# Edits to a minibinder against a bacterial SD-repeat containing protein B domain-containing protein

The target is a bacterial SD-repeat containing protein B domain-containing protein.

Target sequence: MTYIRALTISTICMLLPIKASLAHTPFMACFDNTDGTITCNGEFSDGTSGAWVDMQVIDDNGGIIYKGKMDENGEYTFTIPDKTFTVIFDAGPGHVVKEKSSNIIE

Starting binder sequence: QEELAERLQKLFKKKAKEFPEDFNRIMARIQVKILAGGAEKVPEIFEEFFKAAGGSELAKYLRELYEEIKEIIREIKQ

Folding the sequences together gives this model.
Amino acid sequence: MTYIRALTISTICMLLPIKASLAHTPFMACFDNTDGTITCNGEFSDGTSGAWVDMQVIDDNGGIIYKGKMDENGEYTFTIPDKTFTVIFDAGPGHVVKEKSSNIIE
Amino acid sequence: QEELAERLQKLFKKKAKEFPEDFNRIMARIQVKILAGGAEKVPEIFEEFFKAAGGSELAKYLRELYEEIKEIIREIKQ
């Protein structure tokens, strides 16, 4: 008669689905380089870089002035437009950050 | 939180006029890391930048910025 020890399987799976909530909030900060350009940096709340995230610079009517992506360092640099503008960091639905030109230059 | 973001924006705009232009890009990186990680990450964030700066002139400006940010955080926690 060979009774094998019945091992209770550990509760490894109890915490697996925690990752969905606040771990991926986007943030952006832009600064004036004082050489006619602006650089924006993007990062998420979990420390992930904003690298390759879609970027737009739009005018007050929603017209696109520039369109591109953040580089491998999570930076995006553009020439200052001759009009008021808004910078958009677009990581997908619910993950968009906007920054108005008045908060960057002056 | 929201107050920290406002206080940091005002501080960084002021320092951008006082510090060398080459430091502006570094300040922007510091700002976004604090916004993303929160006030509790500030010592860790600055430790990384101090290591990169070593004994250079950059370390002086990093120290000044760090002290002012710590004071802002202390005031907010009041």

Nothing here rests on a binding measurement, as every structure and outcome is a computed prediction.

## 1. Positions 25 and 31

The first candidate has aspartate in place of Arg25 and valine in place of Gln31, both in the binder's second helix. Arg25 hydrogen-bonds to target Thr39 and forms a salt bridge with target Glu75, while Gln31 rests against target Ala29.

Predicted affinity falls, and the starting design remains the running best. The candidate cannot be placed reliably on the target, so its contacts are unknown. Repulsion between aspartate and target Glu75 is a plausible cause, although the valine may also contribute.

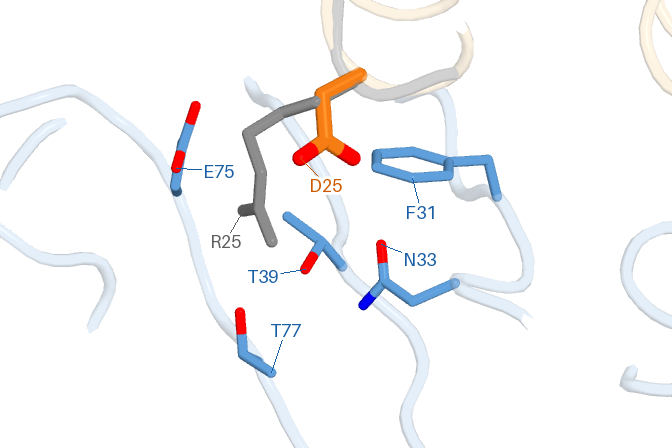
Aspartate in place of Arg25, overlaid on the earlier design's pose near target Thr39 and Glu75, with the old side chain gray, the new one orange and target residues blue. Throughout, dashed lines are the polar contacts of just the one model drawn; a bond that most other predictions lack is treated as absent in the text.

## 2. Position 29

This candidate puts lysine in place of Arg29, a second-helix residue that only grazes target Asn41, Asn73 and Glu75.

Predicted affinity is essentially unchanged, and arginine stays. The lysine hydrogen-bonds to target Asn41 and the Asn73 backbone and forms a salt bridge with Glu75. These bonds may do little more than repay the cost of displacing water from the polar groups.

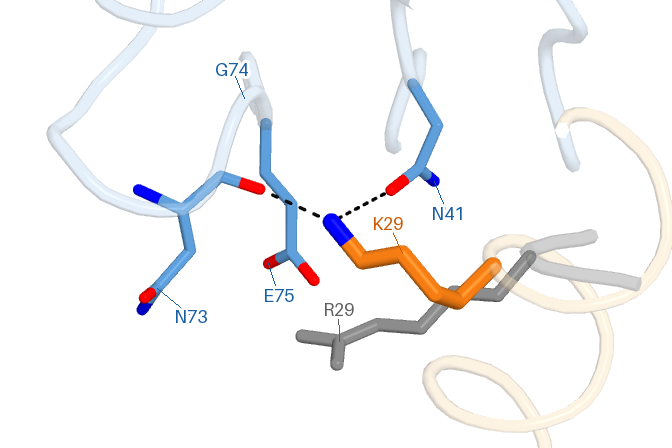
Lysine in place of Arg29, with target Asn41, Asn73 and Glu75.

## 3. Positions 9 and 28

The binder receives arginine in place of Gln9 in the first helix and asparagine in place of Ala28 in the second. Gln9 hydrogen-bonds to the backbone of target Asn103, and Ala28 lies against target Phe31.

Predicted affinity rises, and both edits enter the running best. Arg9 finds no lasting partner, but Asn28 hydrogen-bonds to the target's Ala29 backbone and Asn41 while fitting against Ala29, Cys30 and Phe31. Binder Lys13 and Arg25 also settle against target Glu106 and Glu75, respectively. A short amide suits the polar groups along these target strands, making Asn28 the likelier contributor, though the edits are not tested separately.

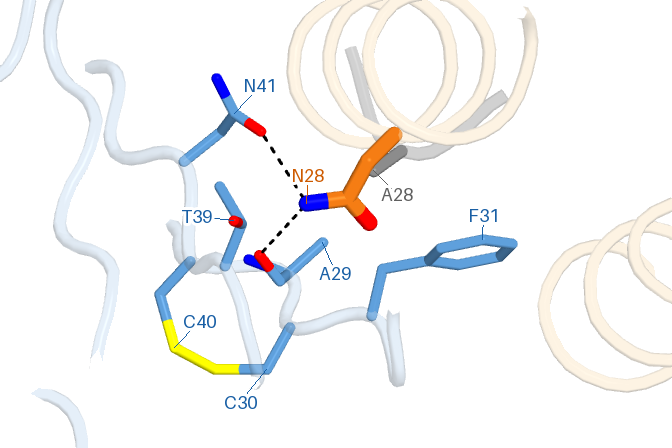
Asparagine in place of Ala28, with target Ala29, Cys30, Phe31 and Asn41.

## 4. Positions 21 and 35

The second helix takes glutamine in place of Glu21 and methionine in place of Leu35. Glu21 hydrogen-bonds to Thr34 in a target loop, and Leu35 leans on target Phe27.

Predicted affinity holds steady, and neither edit is kept. Each new residue preserves its predecessor's contact, which probably explains the tolerance. Binder Arg29 gains contact with target Glu75, while binder Asn28, Gln31 and Val32 lose their respective links to target Asn41, Ala29 and Phe27.

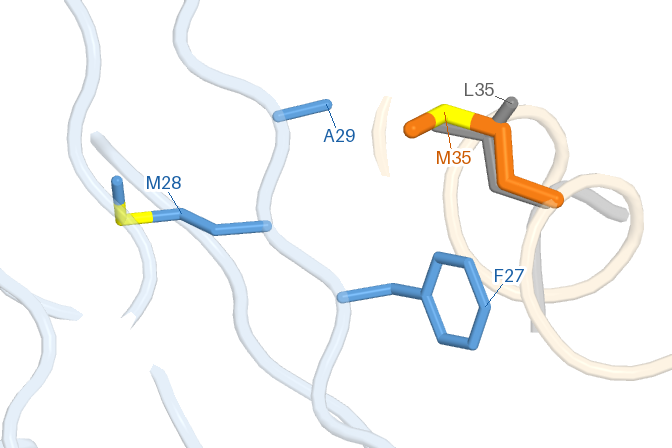
Methionine in place of Leu35, with target Phe27, Met28 and Ala29.

## 5. Positions 16 and 69

Here the edits are arginine in place of Ala16 in the first helix and valine in place of Ile69 in the fourth. Ala16 touches target Phe31, whereas Ile69 has no persistent contact with the target.

The candidate becomes the running best as predicted affinity rises. Arg16 also lies against target Phe31, Val69 remains unengaged, and binder Glu21 now nestles against target Thr34. The long arginine side chain may cover the aromatic ring better than a methyl group can, but an effect of Val69 on the binder's fold cannot be excluded.

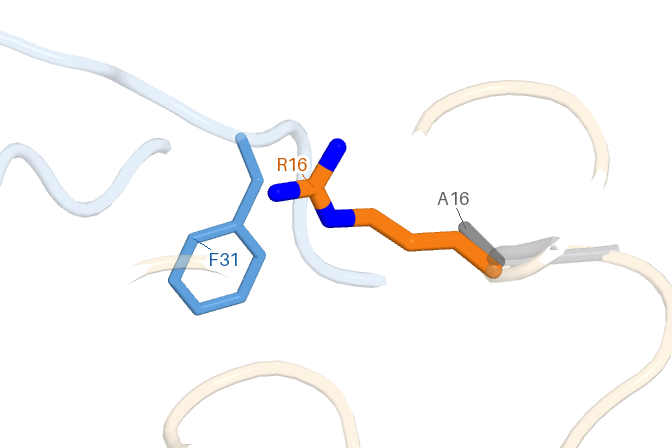
Arginine in place of Ala16 beside target Phe31, with the old binder overlaid on the new pose.

## 6. Position 29

Lysine in place of Arg29 returns on the updated running best. The arginine now hydrogen-bonds to the backbone of target Asn73 and lies along Glu75, forming a salt bridge with it.

Predicted affinity stays level, so the edit is dropped. Lysine keeps only the salt bridge, and binder Glu21 loses its close fit against target Thr34. Both comparisons suggest that either positive residue serves at this position.

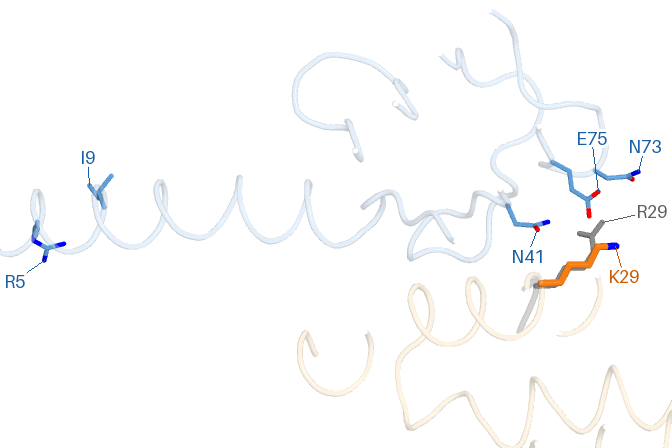
Lysine in place of Arg29, near target Asn41, Asn73 and Glu75.

## 7. Positions 24 and 28

This candidate carries phenylalanine in place of Asn24 and alanine in place of Asn28. Both second-helix asparagines touch target Phe31, and Asn28 also contacts target Cys30 and hydrogen-bonds to the Ala29 backbone and Asn41.

Predicted affinity falls sharply, and the edits are discarded. The binder shifts on the target: Phe24 meets target Asn33, while Ala28 retains only target Phe31, which binder Met27 now also touches. The lost hydrogen bonds and the added bulk at position 24 could each disturb the fit.

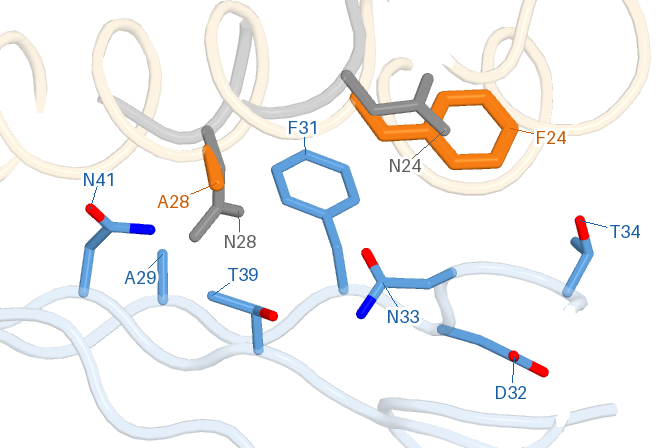
Alanine in place of Asn28 and phenylalanine in place of Asn24, with target Ala29, Phe31, Asn33 and Asn41.

## 8. Position 21

The single edit is lysine in place of Glu21, reversing the charge of a residue that touches and hydrogen-bonds to target Thr34.

Predicted affinity rises, and Lys21 is carried forward. The contacts do not explain this: lysine merely brushes target Thr34, binder Asn28 loses its bond to target Asn41, and binder Val32 loses contact with target Phe27 and Gly42. A positive charge may suit this region because the target has aspartates at positions 32 and 35.

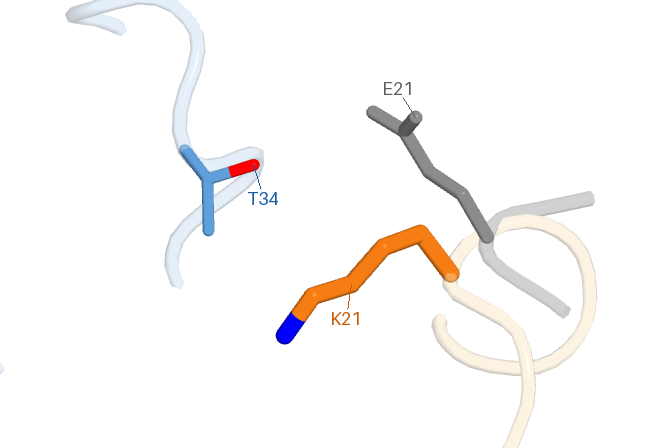
Lysine in place of Glu21, with target Thr34.

## 9. Position 31

The second helix now has leucine in place of Gln31, which sits against target Ala29.

With this edit predicted affinity rises, and the candidate becomes the running best. Leucine keeps the same partner, and its nonpolar side chain is probably a better match for alanine's methyl group.

Indirect changes may matter too. Binder Arg9, Lys21 and Asn28 gain hydrogen bonds to the target's Met28 backbone, Thr34 and Asn41, respectively. Meanwhile, binder Asn28 loses contact with target Cys30, and binder Arg29 gives up its bonds to target Asn73 and Glu75.

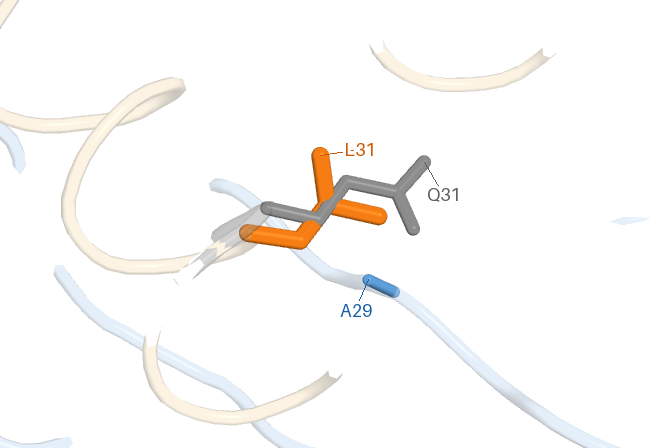
Leucine in place of Gln31, with target Ala29.

## 10. Position 9

This candidate has histidine in place of Arg9, which reaches from the first helix to hydrogen-bond with the backbone of target Met28.

Predicted affinity falls, so arginine is retained. Histidine makes no stable contact with the target, probably because it is too short to reach that backbone.

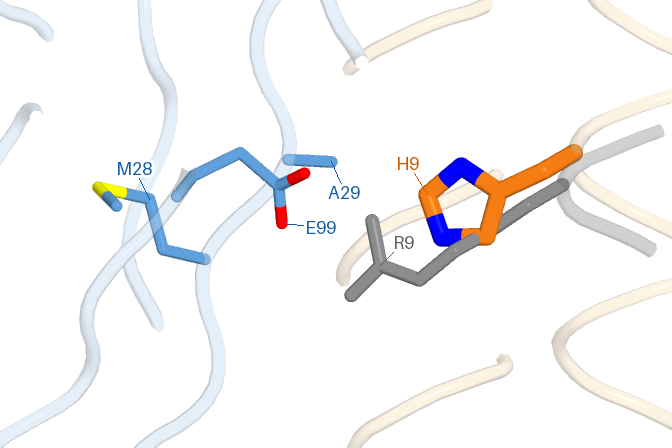
Histidine in place of Arg9, with target Met28, Ala29 and Glu99.

## 11. Position 24

The edit is alanine in place of Asn24, one of the binder residues bordering target Phe31.

There is no appreciable change in predicted affinity, and Asn24 stays. Alanine still touches the ring, and binder Arg29 recovers its salt bridge with target Glu75. The amide at position 24 therefore appears dispensable.

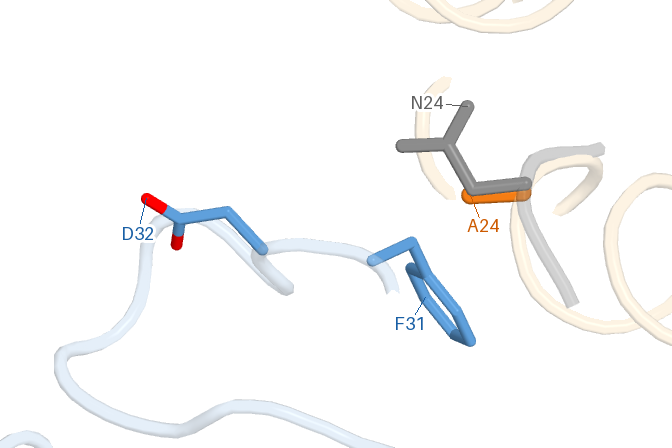
Alanine in place of Asn24, with target Phe31 and Asp32.

## 12. Positions 16 and 24

Lysine in place of Arg16 is combined with alanine in place of Asn24. Both original residues contact target Phe31, and in the running best Arg16 also forms a salt bridge with target Glu106.

Predicted affinity falls steeply, and neither edit survives. Both new residues touch target Phe31, but the salt bridge is gone, as is the bond from binder Lys21 to target Thr34. Since Ala24 alone is neutral, the loss points to Lys16, by itself or in combination. Arginine's broad, flat guanidinium group may reach the acid while the side chain stays against the ring, which positive charge alone does not ensure.

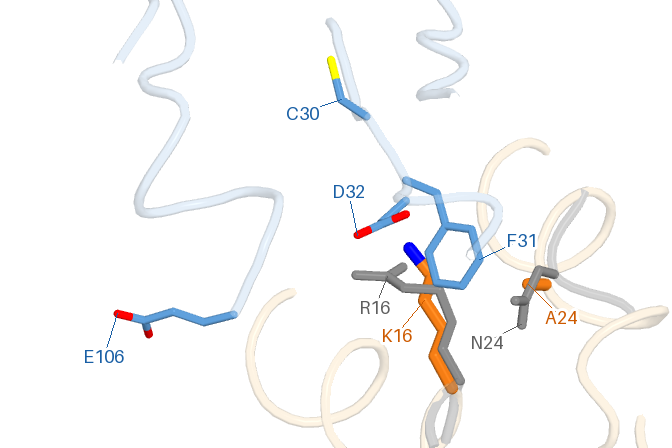
Lysine in place of Arg16 and alanine in place of Asn24, with target Phe31 and Glu106.

## 13. Positions 28 and 33

The second helix receives alanine in place of Asn28 and glutamate in place of Lys33. Asn28 touches target Ala29 and Phe31 and hydrogen-bonds to the Ala29 backbone and Asn41. Lys33 lies against target Glu43 in a salt bridge.

Predicted affinity falls by a wide margin, leaving the running best as it is. No dependable bound arrangement emerges. The edits probably remove useful hydrogen bonds and set like charges face to face, but their shares of the loss cannot be separated.

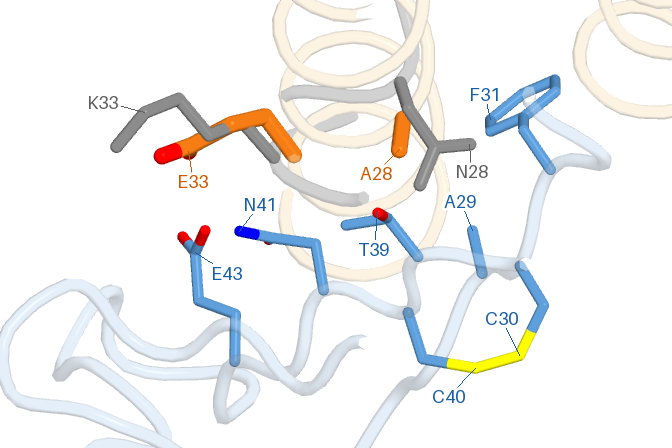
Alanine in place of Asn28 and glutamate in place of Lys33, with target Ala29, Phe31, Asn41 and Glu43.

## 14. Position 17

This candidate puts tyrosine in place of Lys17, a first-helix residue with no consistent partner on the target.

Predicted affinity falls, and lysine is kept. The tyrosine only skims target Glu106, so the contacts offer little explanation. Removing a positive charge near that glutamate may weaken a longer-range attraction.

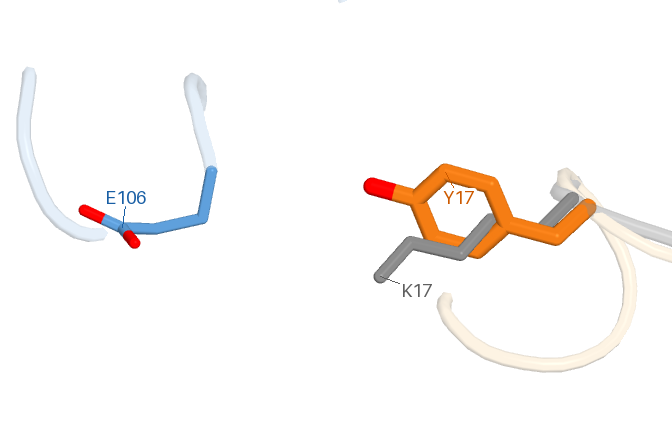
Tyrosine in place of Lys17, with target Glu106.

## 15. Positions 9 and 31

The binder takes leucine in place of Arg9 and proline in place of Leu31. Arg9 hydrogen-bonds to the backbone of target Met28, and Leu31 rests on target Ala29.

A large fall in predicted affinity follows, and both edits are dropped. Binder Leu9, Pro31, Phe12 and Lys13 all meet target Phe31, and Lys13 bonds to the backbone of target Asn103. Binder Asn24 loses target Phe31, and binder Asn28 loses target Ala29. Proline cannot donate a backbone hydrogen bond and may distort the second helix, while leucine cannot replace arginine's polar contact.

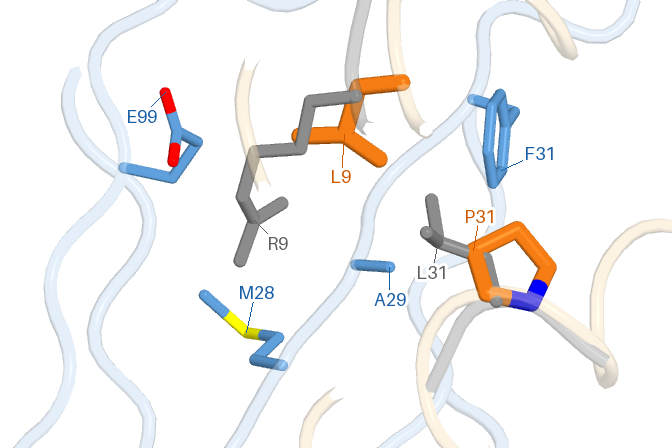
Leucine in place of Arg9 and proline in place of Leu31, with target Met28, Ala29 and Phe31.

## 16. Position 31

The sole edit is histidine in place of Leu31, which contacts target Ala29.

Predicted affinity is about the same, and leucine remains. Histidine preserves the contact, while binder Arg9 trades its bond to target Met28 for a contact with target Asn103. The flat ring may cover the alanine about as well as leucine does, so a strictly nonpolar residue seems unnecessary.

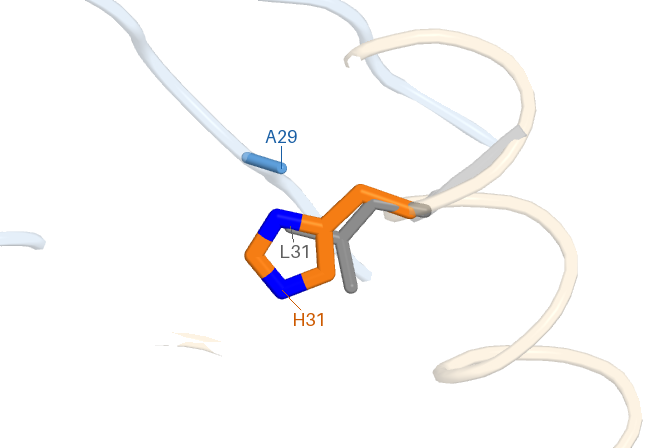
Histidine in place of Leu31, with target Ala29.

## 17. Positions 31 and 32

This candidate has methionine in place of Leu31 and leucine in place of Val32. Leu31 touches target Ala29, and Val32 sits across the target strands, against Phe27, Met28, Asn41, Gly42 and Glu43.

Predicted affinity falls heavily, and the edits are not adopted. Met31 scarcely reaches target Ala29, while Leu32 gains that residue but loses target Gly42 and Glu43. Binder Arg9 and Ala36 lose their links to target Met28 and Glu43, respectively, and new salt bridges from binder Lys17 and Arg29 do not compensate. The larger leucine may prop the helix away from the strands, although methionine could share the blame.

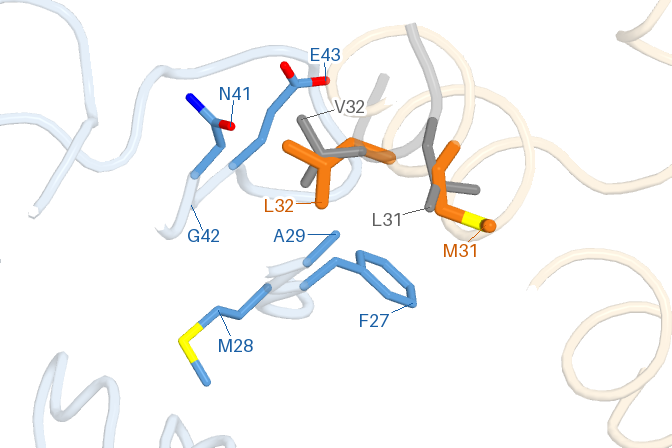
Leucine in place of Val32 and methionine in place of Leu31, with target Phe27, Ala29, Asn41, Gly42 and Glu43.

## The best design and what the predictions favor

Candidate 9 is the best overall, with a confidently modelled interface and a predicted affinity far above that of the starting design. Its edited residues are Arg9, Arg16, Lys21, Asn28, Leu31 and Val69.

Final binder sequence: QEELAERLRKLFKKKRKEFPKDFNRIMNRILVKILAGGAEKVPEIFEEFFKAAGGSELAKYLRELYEEVKEIIREIKQ

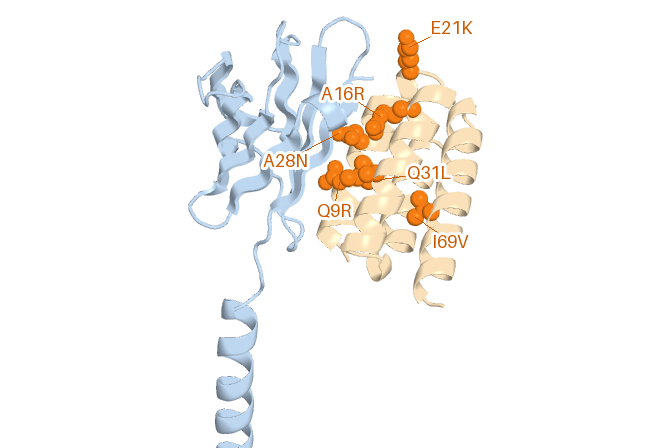
The final complex, with the target pale blue, the binder pale orange and side chains that differ from the start as orange spheres.

The predictions favor a helix laid across the target strands bearing Phe27 to Phe31 and Thr39 to Glu43. At its center, they favor a short amide at binder position 28, bonding to the target's Ala29 backbone and Asn41, and a compact valine at 32, although both preferences rest on paired edits. Leucine or histidine at binder position 31 covers target Ala29, and nonpolar residues at 35 and 36 cover target Phe27. A small residue suffices at binder position 24.

Around this center, the predictions favor positive side chains. Arginine at binder position 9 reaches the target's Met28 backbone, and arginine at 16 engages target Phe31 and Glu106. Binder Arg25 and Lys33 pair with target Glu75 and Glu43, lysine is favored at binder positions 17 and 21, and either lysine or arginine serves at 29.

The predictions disfavor histidine at binder position 9 and tyrosine at 17. With the uncertainty that comes from paired edits, they also argue against lysine at 16, acids at 25 or 33, alanine at 28, added bulk at 24 or 32, and proline within the second helix.